A tyrosine on a β-strand marks this site on bacterial large ribosomal subunit protein bL27, beside a hydrophobic patch bordered by lysines and polar loops.

Target sequence: MAHKKAGGASAQQKGNVAGKRLGIKVSGGSVVKPGQIIARQRGKTFLPGNNVGMGKDFTIYSLVNGIVAFVYATRRKKKINVVLSKQSQAA

Starting minibinder, 94 residues: DLDEEEIKMLITNAKIFLIIVEEEKEEGEYDKEKVKSLAEFFDDNMILMGKEKKEYKKRFKKALKRLEKNEDLYEEFLEEAEEIGKELLKELQQ

Backbone model:
């Protein structure tokens, strides 16, 4: 019961995990490590691109050390890549 | 027409592209998977730029095809990629 909101269940359950802050956690051009969360989202606002995984809750995370890049998959659909770089590996 | 957020994204991505190319020019060795990854990154960025930037896509694709036929052209490929990236960045920052 402590983890569940019985009184507000309908909208928040539909909105995925209540109370977690959605949005981009790592900006484009930033260095990331394996497992680091890049974005939290309710649906597939961003698709997982190169070297990027997506969890069951649609969380986007890096699979490698690299630089985050936001790109377009189509004119209206964005995806997140992680690009390998010596900057990310030398650090 | 690109809005302000789209332009900022493309500027950031052009800078990332140039970082990778410059690193490869300094001490990079031809690696098919590295080149494939860079090419996919370039193509992803061209989707937004539309027909006005198709010349950059054609130049990059031409350089890539030459490299795929002759790995000794890696340095030439990187020089063309660098030039394309610098030209794109300059246009986007205007």
């Amino acid at each position: 019961m402590a983890h569940k909101k019985a009184g507000g269940a309908s909208a928040q359950q539909k909105g995925n995990v209540a109370g977690k802050r959605l949005g981009i956690k790592v900006s484009g051009g930033s260095v990331v490590k394996p497992g680091q969360i890049i974005a939290r989202q309710r649906g597939k606002t961003f698709l997982p691109g190169n070297n990027v995984g997506m969890g069951k809750d649609f969380t986007i995370y890096s699979l490698v050390n690299g630089i985050v890049a936001f790109v377009y998959a189509t004119r209206r659909k964005k995806k997140i890549n992680v690009v390998l770089s010596k900057q990310s590996q030398a650090a | 027409d690109l809005d302000e957020e789209e332009i900022k994204m493309l500027i950031t991505n052009a800078k990332i592209f140039l970082i990778i190319v410059e690193e490869e020019k300094e001490e990079g060795e031809y690696d098919k998977e590295k080149v494939k990854s860079l090419a996919e990154f370039f193509d992803d960025n061209m989707i937004l730029m539309g027909k006005e930037k198709k010349e950059y896509k054609k130049r990059f694709k031409k350089a890539l095809k030459r490299l795929e036929k002759n790995e000794d052209l890696y340095e030439e490929f990187l020089e063309e990629a660098e030039e394309i990236g610098k030209e794109l960045l300059k246009e986007l920052q205007q």

Nothing here is measured in a lab: structures and outcomes alike come from a model's predictions. The binder lays two helices across the site, and each design is compared with the reference, the best design so far.

## Design 1

What happens with I20→Q, in the binder's first helix? The modelled interface deteriorates sharply. I20 rests against target V83 and S85, whereas the glutamine variant cannot be placed reliably. A polar amide probably suits the valine's hydrophobic surface poorly.

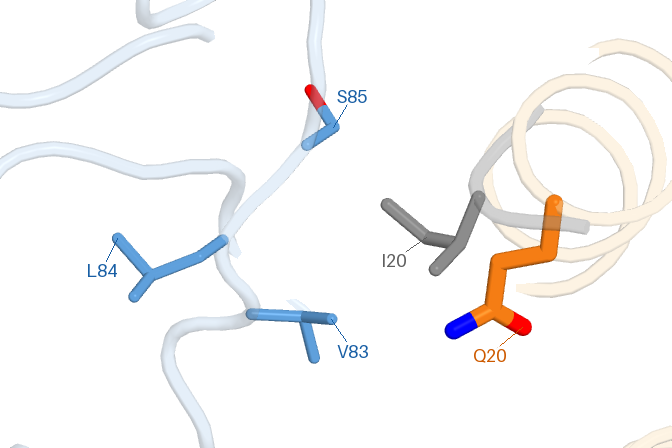
I20→Q near target V83, L84 and S85, with the old side chain gray, the new one orange and target residues blue. Each close-up shows one of several predicted models, with close polar atoms joined by dashes; the text goes by what most predictions agree on, which may be fewer bonds.

## Design 2

Does E6→D, early in the first helix, matter? The design scores level with the reference and is not kept. Glutamate only grazes target Y72, while the shorter aspartate lies against it and forms a hydrogen bond. An added contact need not bring a gain.

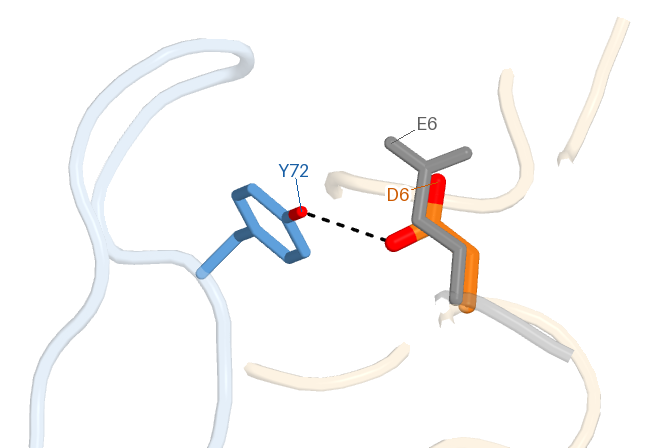
E6→D beside target Y72.

## Design 3

What about D43→E in the second helix? The result is essentially unchanged, and D43 stays. Neither acid holds a lasting contact with the target, and a new contact between binder I47 and target R75 brings no evident benefit.

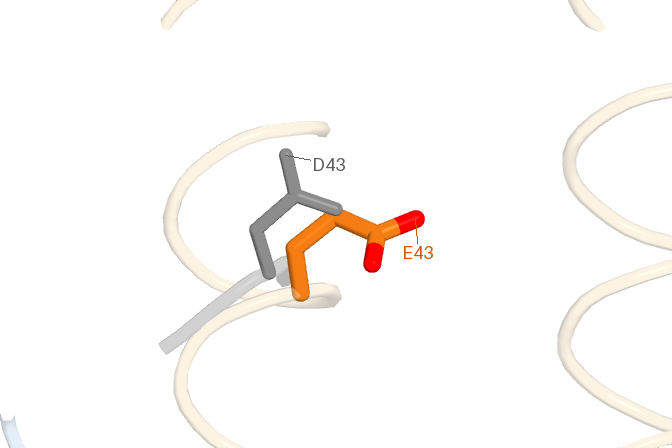
D43→E, with no target residue close enough to draw.

## Design 4

How do E27→D, in the loop between the helices, and I47→E, in the second helix, fare together? The modelled interface improves, and this becomes the reference.

D27 keeps the salt bridge to target K86 with less packing, while position 47 gives up its contacts with target Y72, A73 and T74. Binder S37 now nestles against target L84 and hydrogen-bonds to its backbone, although binder E23 loses hydrogen bonds to target S85 and K86. The binder may settle differently, but neither substitution can be credited alone.

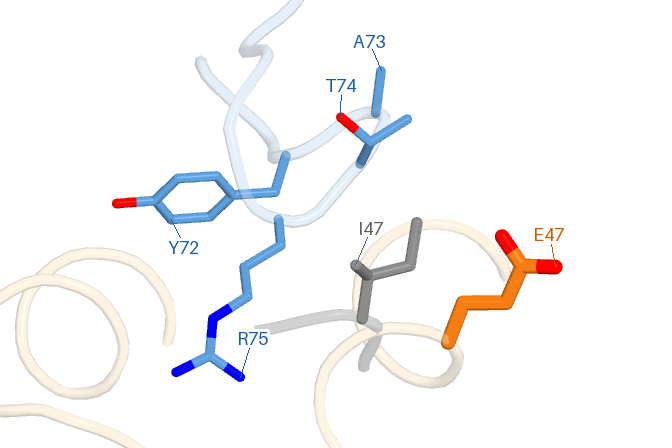
I47→E near target Y72, A73, T74 and R75.

## Design 5

What follows from N13→F in the first helix? The design scores far below the reference and has no dependable pose. Asparagine hydrogen-bonds to the backbone of target F70. Phenylalanine's side chain cannot make that bond, and its ring may also crowd the strand.

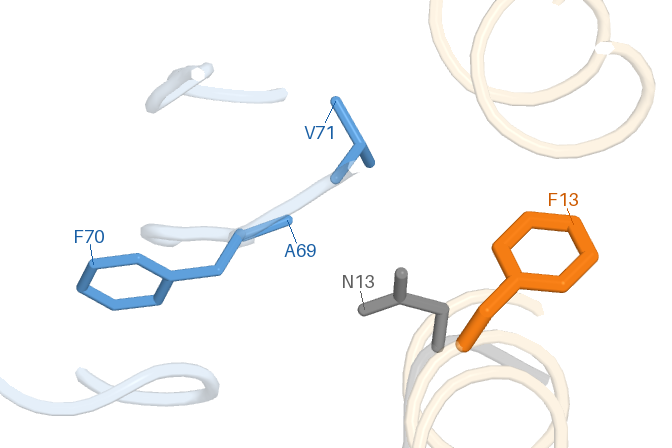
N13→F laid onto the earlier design's pose, near target A69, F70 and V71.

## Design 6

How does the second helix take D44→E? This design scores above the reference and replaces it. Glutamate preserves the salt bridge to target K79 and the hydrogen bond to target N81, while the contact with target V71 goes.

Elsewhere, binder E24 gains a hydrogen bond to the backbone of target K86, and binder K34 meets target S85. The extra methylene may let the acid keep its partners while the helices adjust.

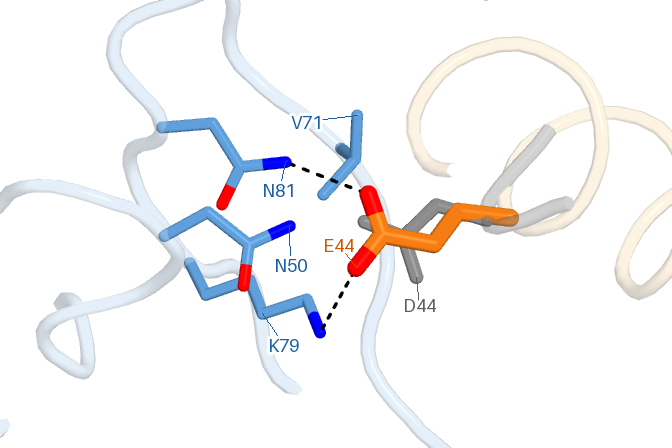
D44→E among target N50, V71, K79 and N81.

## Design 7

What does K34→F do in the second helix? The modelled interface deteriorates greatly, so K34 stays. Lysine lies along target S85 and Q89, whereas phenylalanine touches target L84. Binder E24 and D27 also lose their polar links to target K86, suggesting that the new hydrophobic contact is a poor trade here.

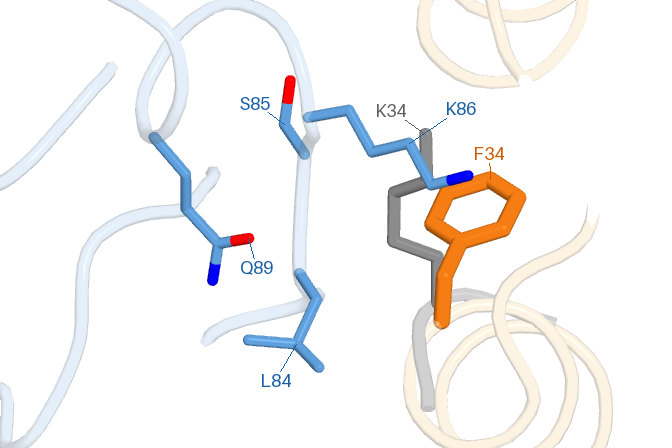
K34→F near target L84, S85, K86 and Q89.

## Design 8

Where does E6→Y leave the design? It scores below the reference and is set aside. Both side chains lean on target Y72, but with tyrosine, binder M9 loses target K78, binder I20 loses target I67, and binder K34 loses target S85. The bulky ring may nudge the binder out of position.

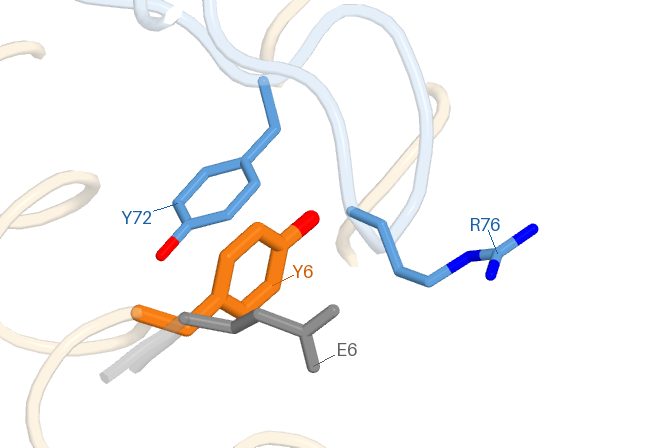
E6→Y near target Y72 and R76.

## Design 9

What comes of pairing E23→Y in the first helix with S37→F in the second? The modelled interface deteriorates severely, leaving no trustworthy pose. In the reference, E23 only brushes target K86 and Q87, while S37 hydrogen-bonds to the backbone of target L84. Replacing that small hydroxyl with a ring is a plausible cause, though the two substitutions cannot be separated.

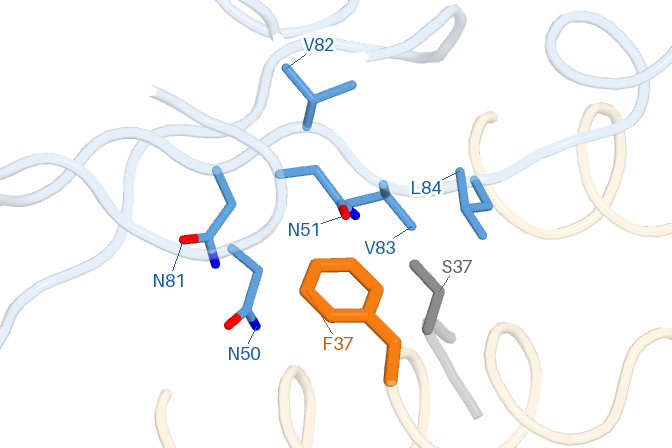
S37→F laid onto the earlier design's pose, near target N50, N51 and N81 to L84.

## Design 10

How does E24→M in the first helix compare? It scores below the reference, which keeps E24. The hydrogen bond to the backbone of target K86 disappears, and methionine finds no stable partner. Binder E23 gains a hydrogen bond to target S85, apparently too little to compensate.

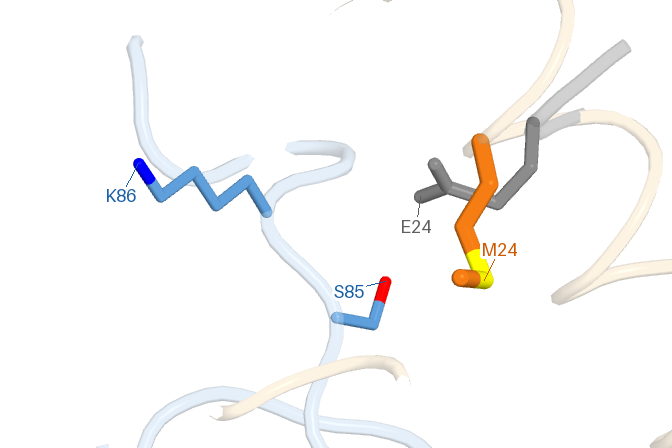
E24→M beside target S85 and K86.

## Design 11

Does reversing a charge with E6→K make a difference? The design scores about level, and E6 is retained. Lysine rests on target Y72 as glutamate does. With aspartate also tolerated and tyrosine disfavored, this position seems more sensitive to aromatic bulk than to the sign of its charge.

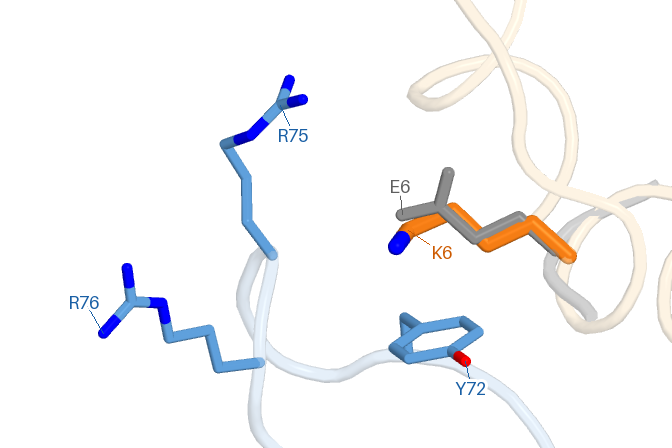
E6→K near target Y72, R75 and R76.

## Design 12

What is the effect of I19→K in the first helix? The modelled interface improves, and K19 joins the reference. Isoleucine has no persistent target contact and lysine only skims target G29, so the contacts do not explain the gain.

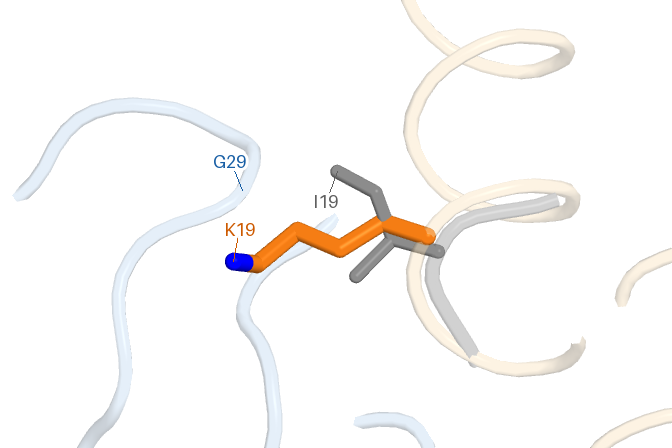
I19→K beside target G29.

## Design 13

And E29→K, in the binder's loop? The modelled interface holds steady, and the substitution is not carried forward. Neither side chain engages the target consistently, which may be why the charge matters little.

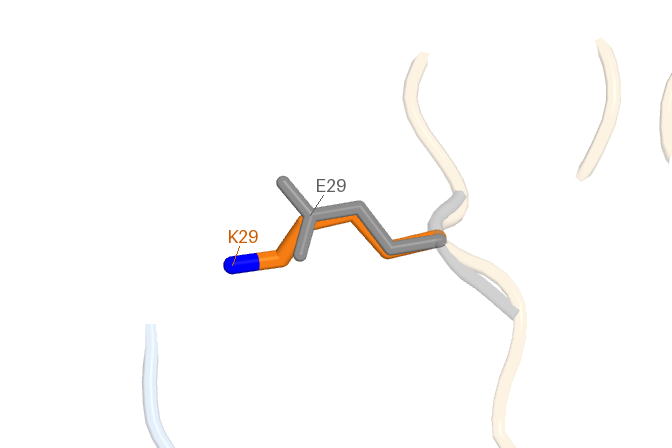
E29→K, with no target residue near enough to show.

## Design 14

What if E29→K comes with K34→F? The pair scores below the reference and is dropped. The backbone of binder K29 now hydrogen-bonds to target K86, while position 34 trades target S85 for L84. Whatever the new bond contributes, the combination falls short.

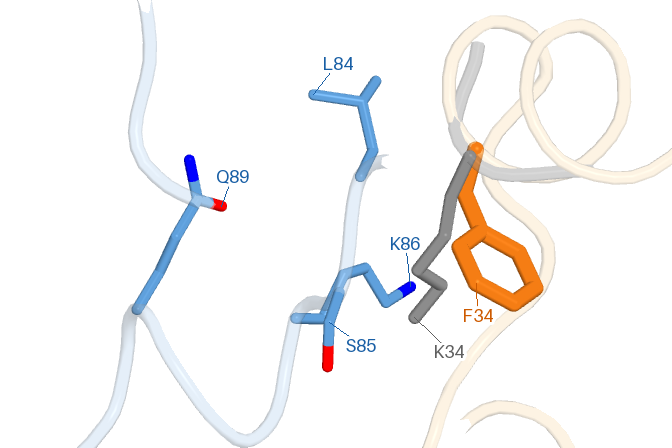
K34→F with target L84, S85, K86 and Q89.

## Design 15

How does E23→D combine with K34→F? The modelled interface deteriorates, and the reference stands. The shorter acid loses E23's hydrogen bond to target Q87, and position 34 again moves from target S85 to L84. Either loss could contribute.

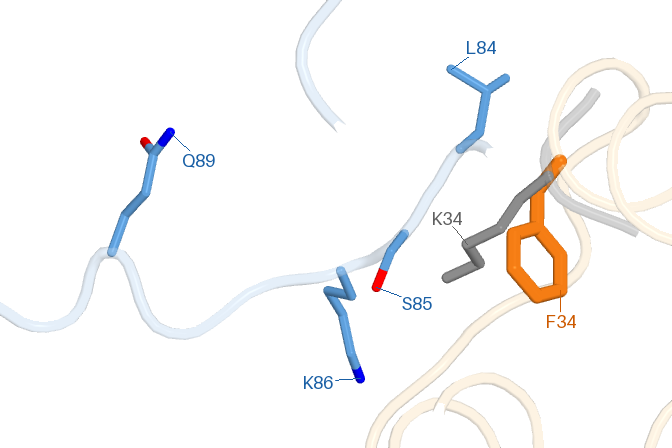
K34→F alongside target L84, S85, K86 and Q89.

## Design 16

What does K34→F do alone on the present reference? It scores below it and is not kept. The same exchange of target S85 for L84 appears, and a new hydrogen bond from binder E44 to target N50 does not rescue it. This substitution could therefore account for both preceding declines. A flexible, charged lysine probably suits this largely polar target loop better than a rigid ring.

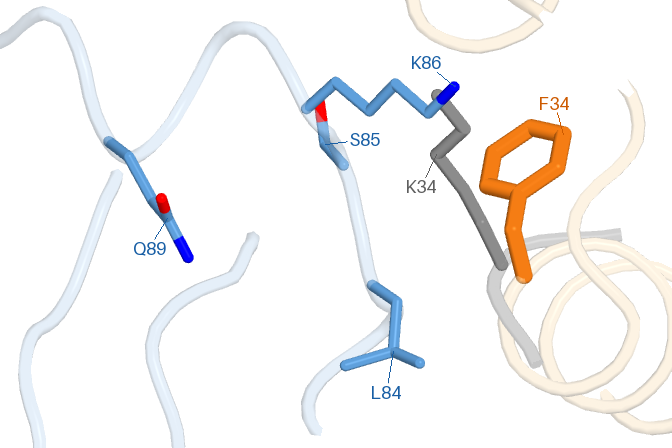
K34→F next to target L84, S85, K86 and Q89.

## What the predictions favor

The best overall is design 12, which carries I19→K, E27→D, D44→E and I47→E. It scores far above the start, and its interface is predicted with confidence.

Final sequence: DLDEEEIKMLITNAKIFLKIVEEEKEDGEYDKEKVKSLAEFFDENMELMGKEKKEYKKRFKKALKRLEKNEDLYEEFLEEAEEIGKELLKELQQ

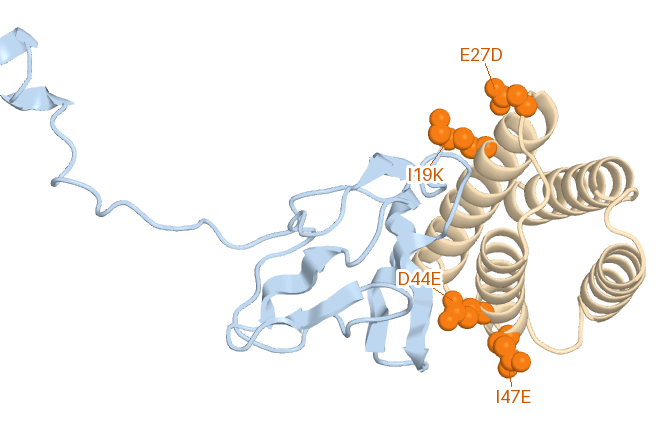
The whole final complex, with the target pale blue, the binder pale orange and side chains that differ from the start as orange spheres.

The favored design has a hydrophobic center: binder M9, I16, I20, F41 and L48 cover the target's strands around A69, V71, Y72 and V83. Of these, only I20 is probed by substitution. Small polar residues, binder N13 and S37, hydrogen-bond to the target backbone at F70 and L84.

Around that center, the predictions favor glutamate at binder position 44 for target K79 and N81, acids at binder 24 and 27 for target K86, and lysine at binder 34 along target S85. They also favor binder K19, for unclear reasons, while D27 and E47 are supported only as a pair. Binder positions 6 and 29 accept either charge.

The predictions argue against glutamine at binder position 20, methionine at 24, and aromatic rings at 6, 13, 34 and possibly 37. They favor keeping the center hydrophobic while preserving the polar side chains that meet the target's backbone and loops.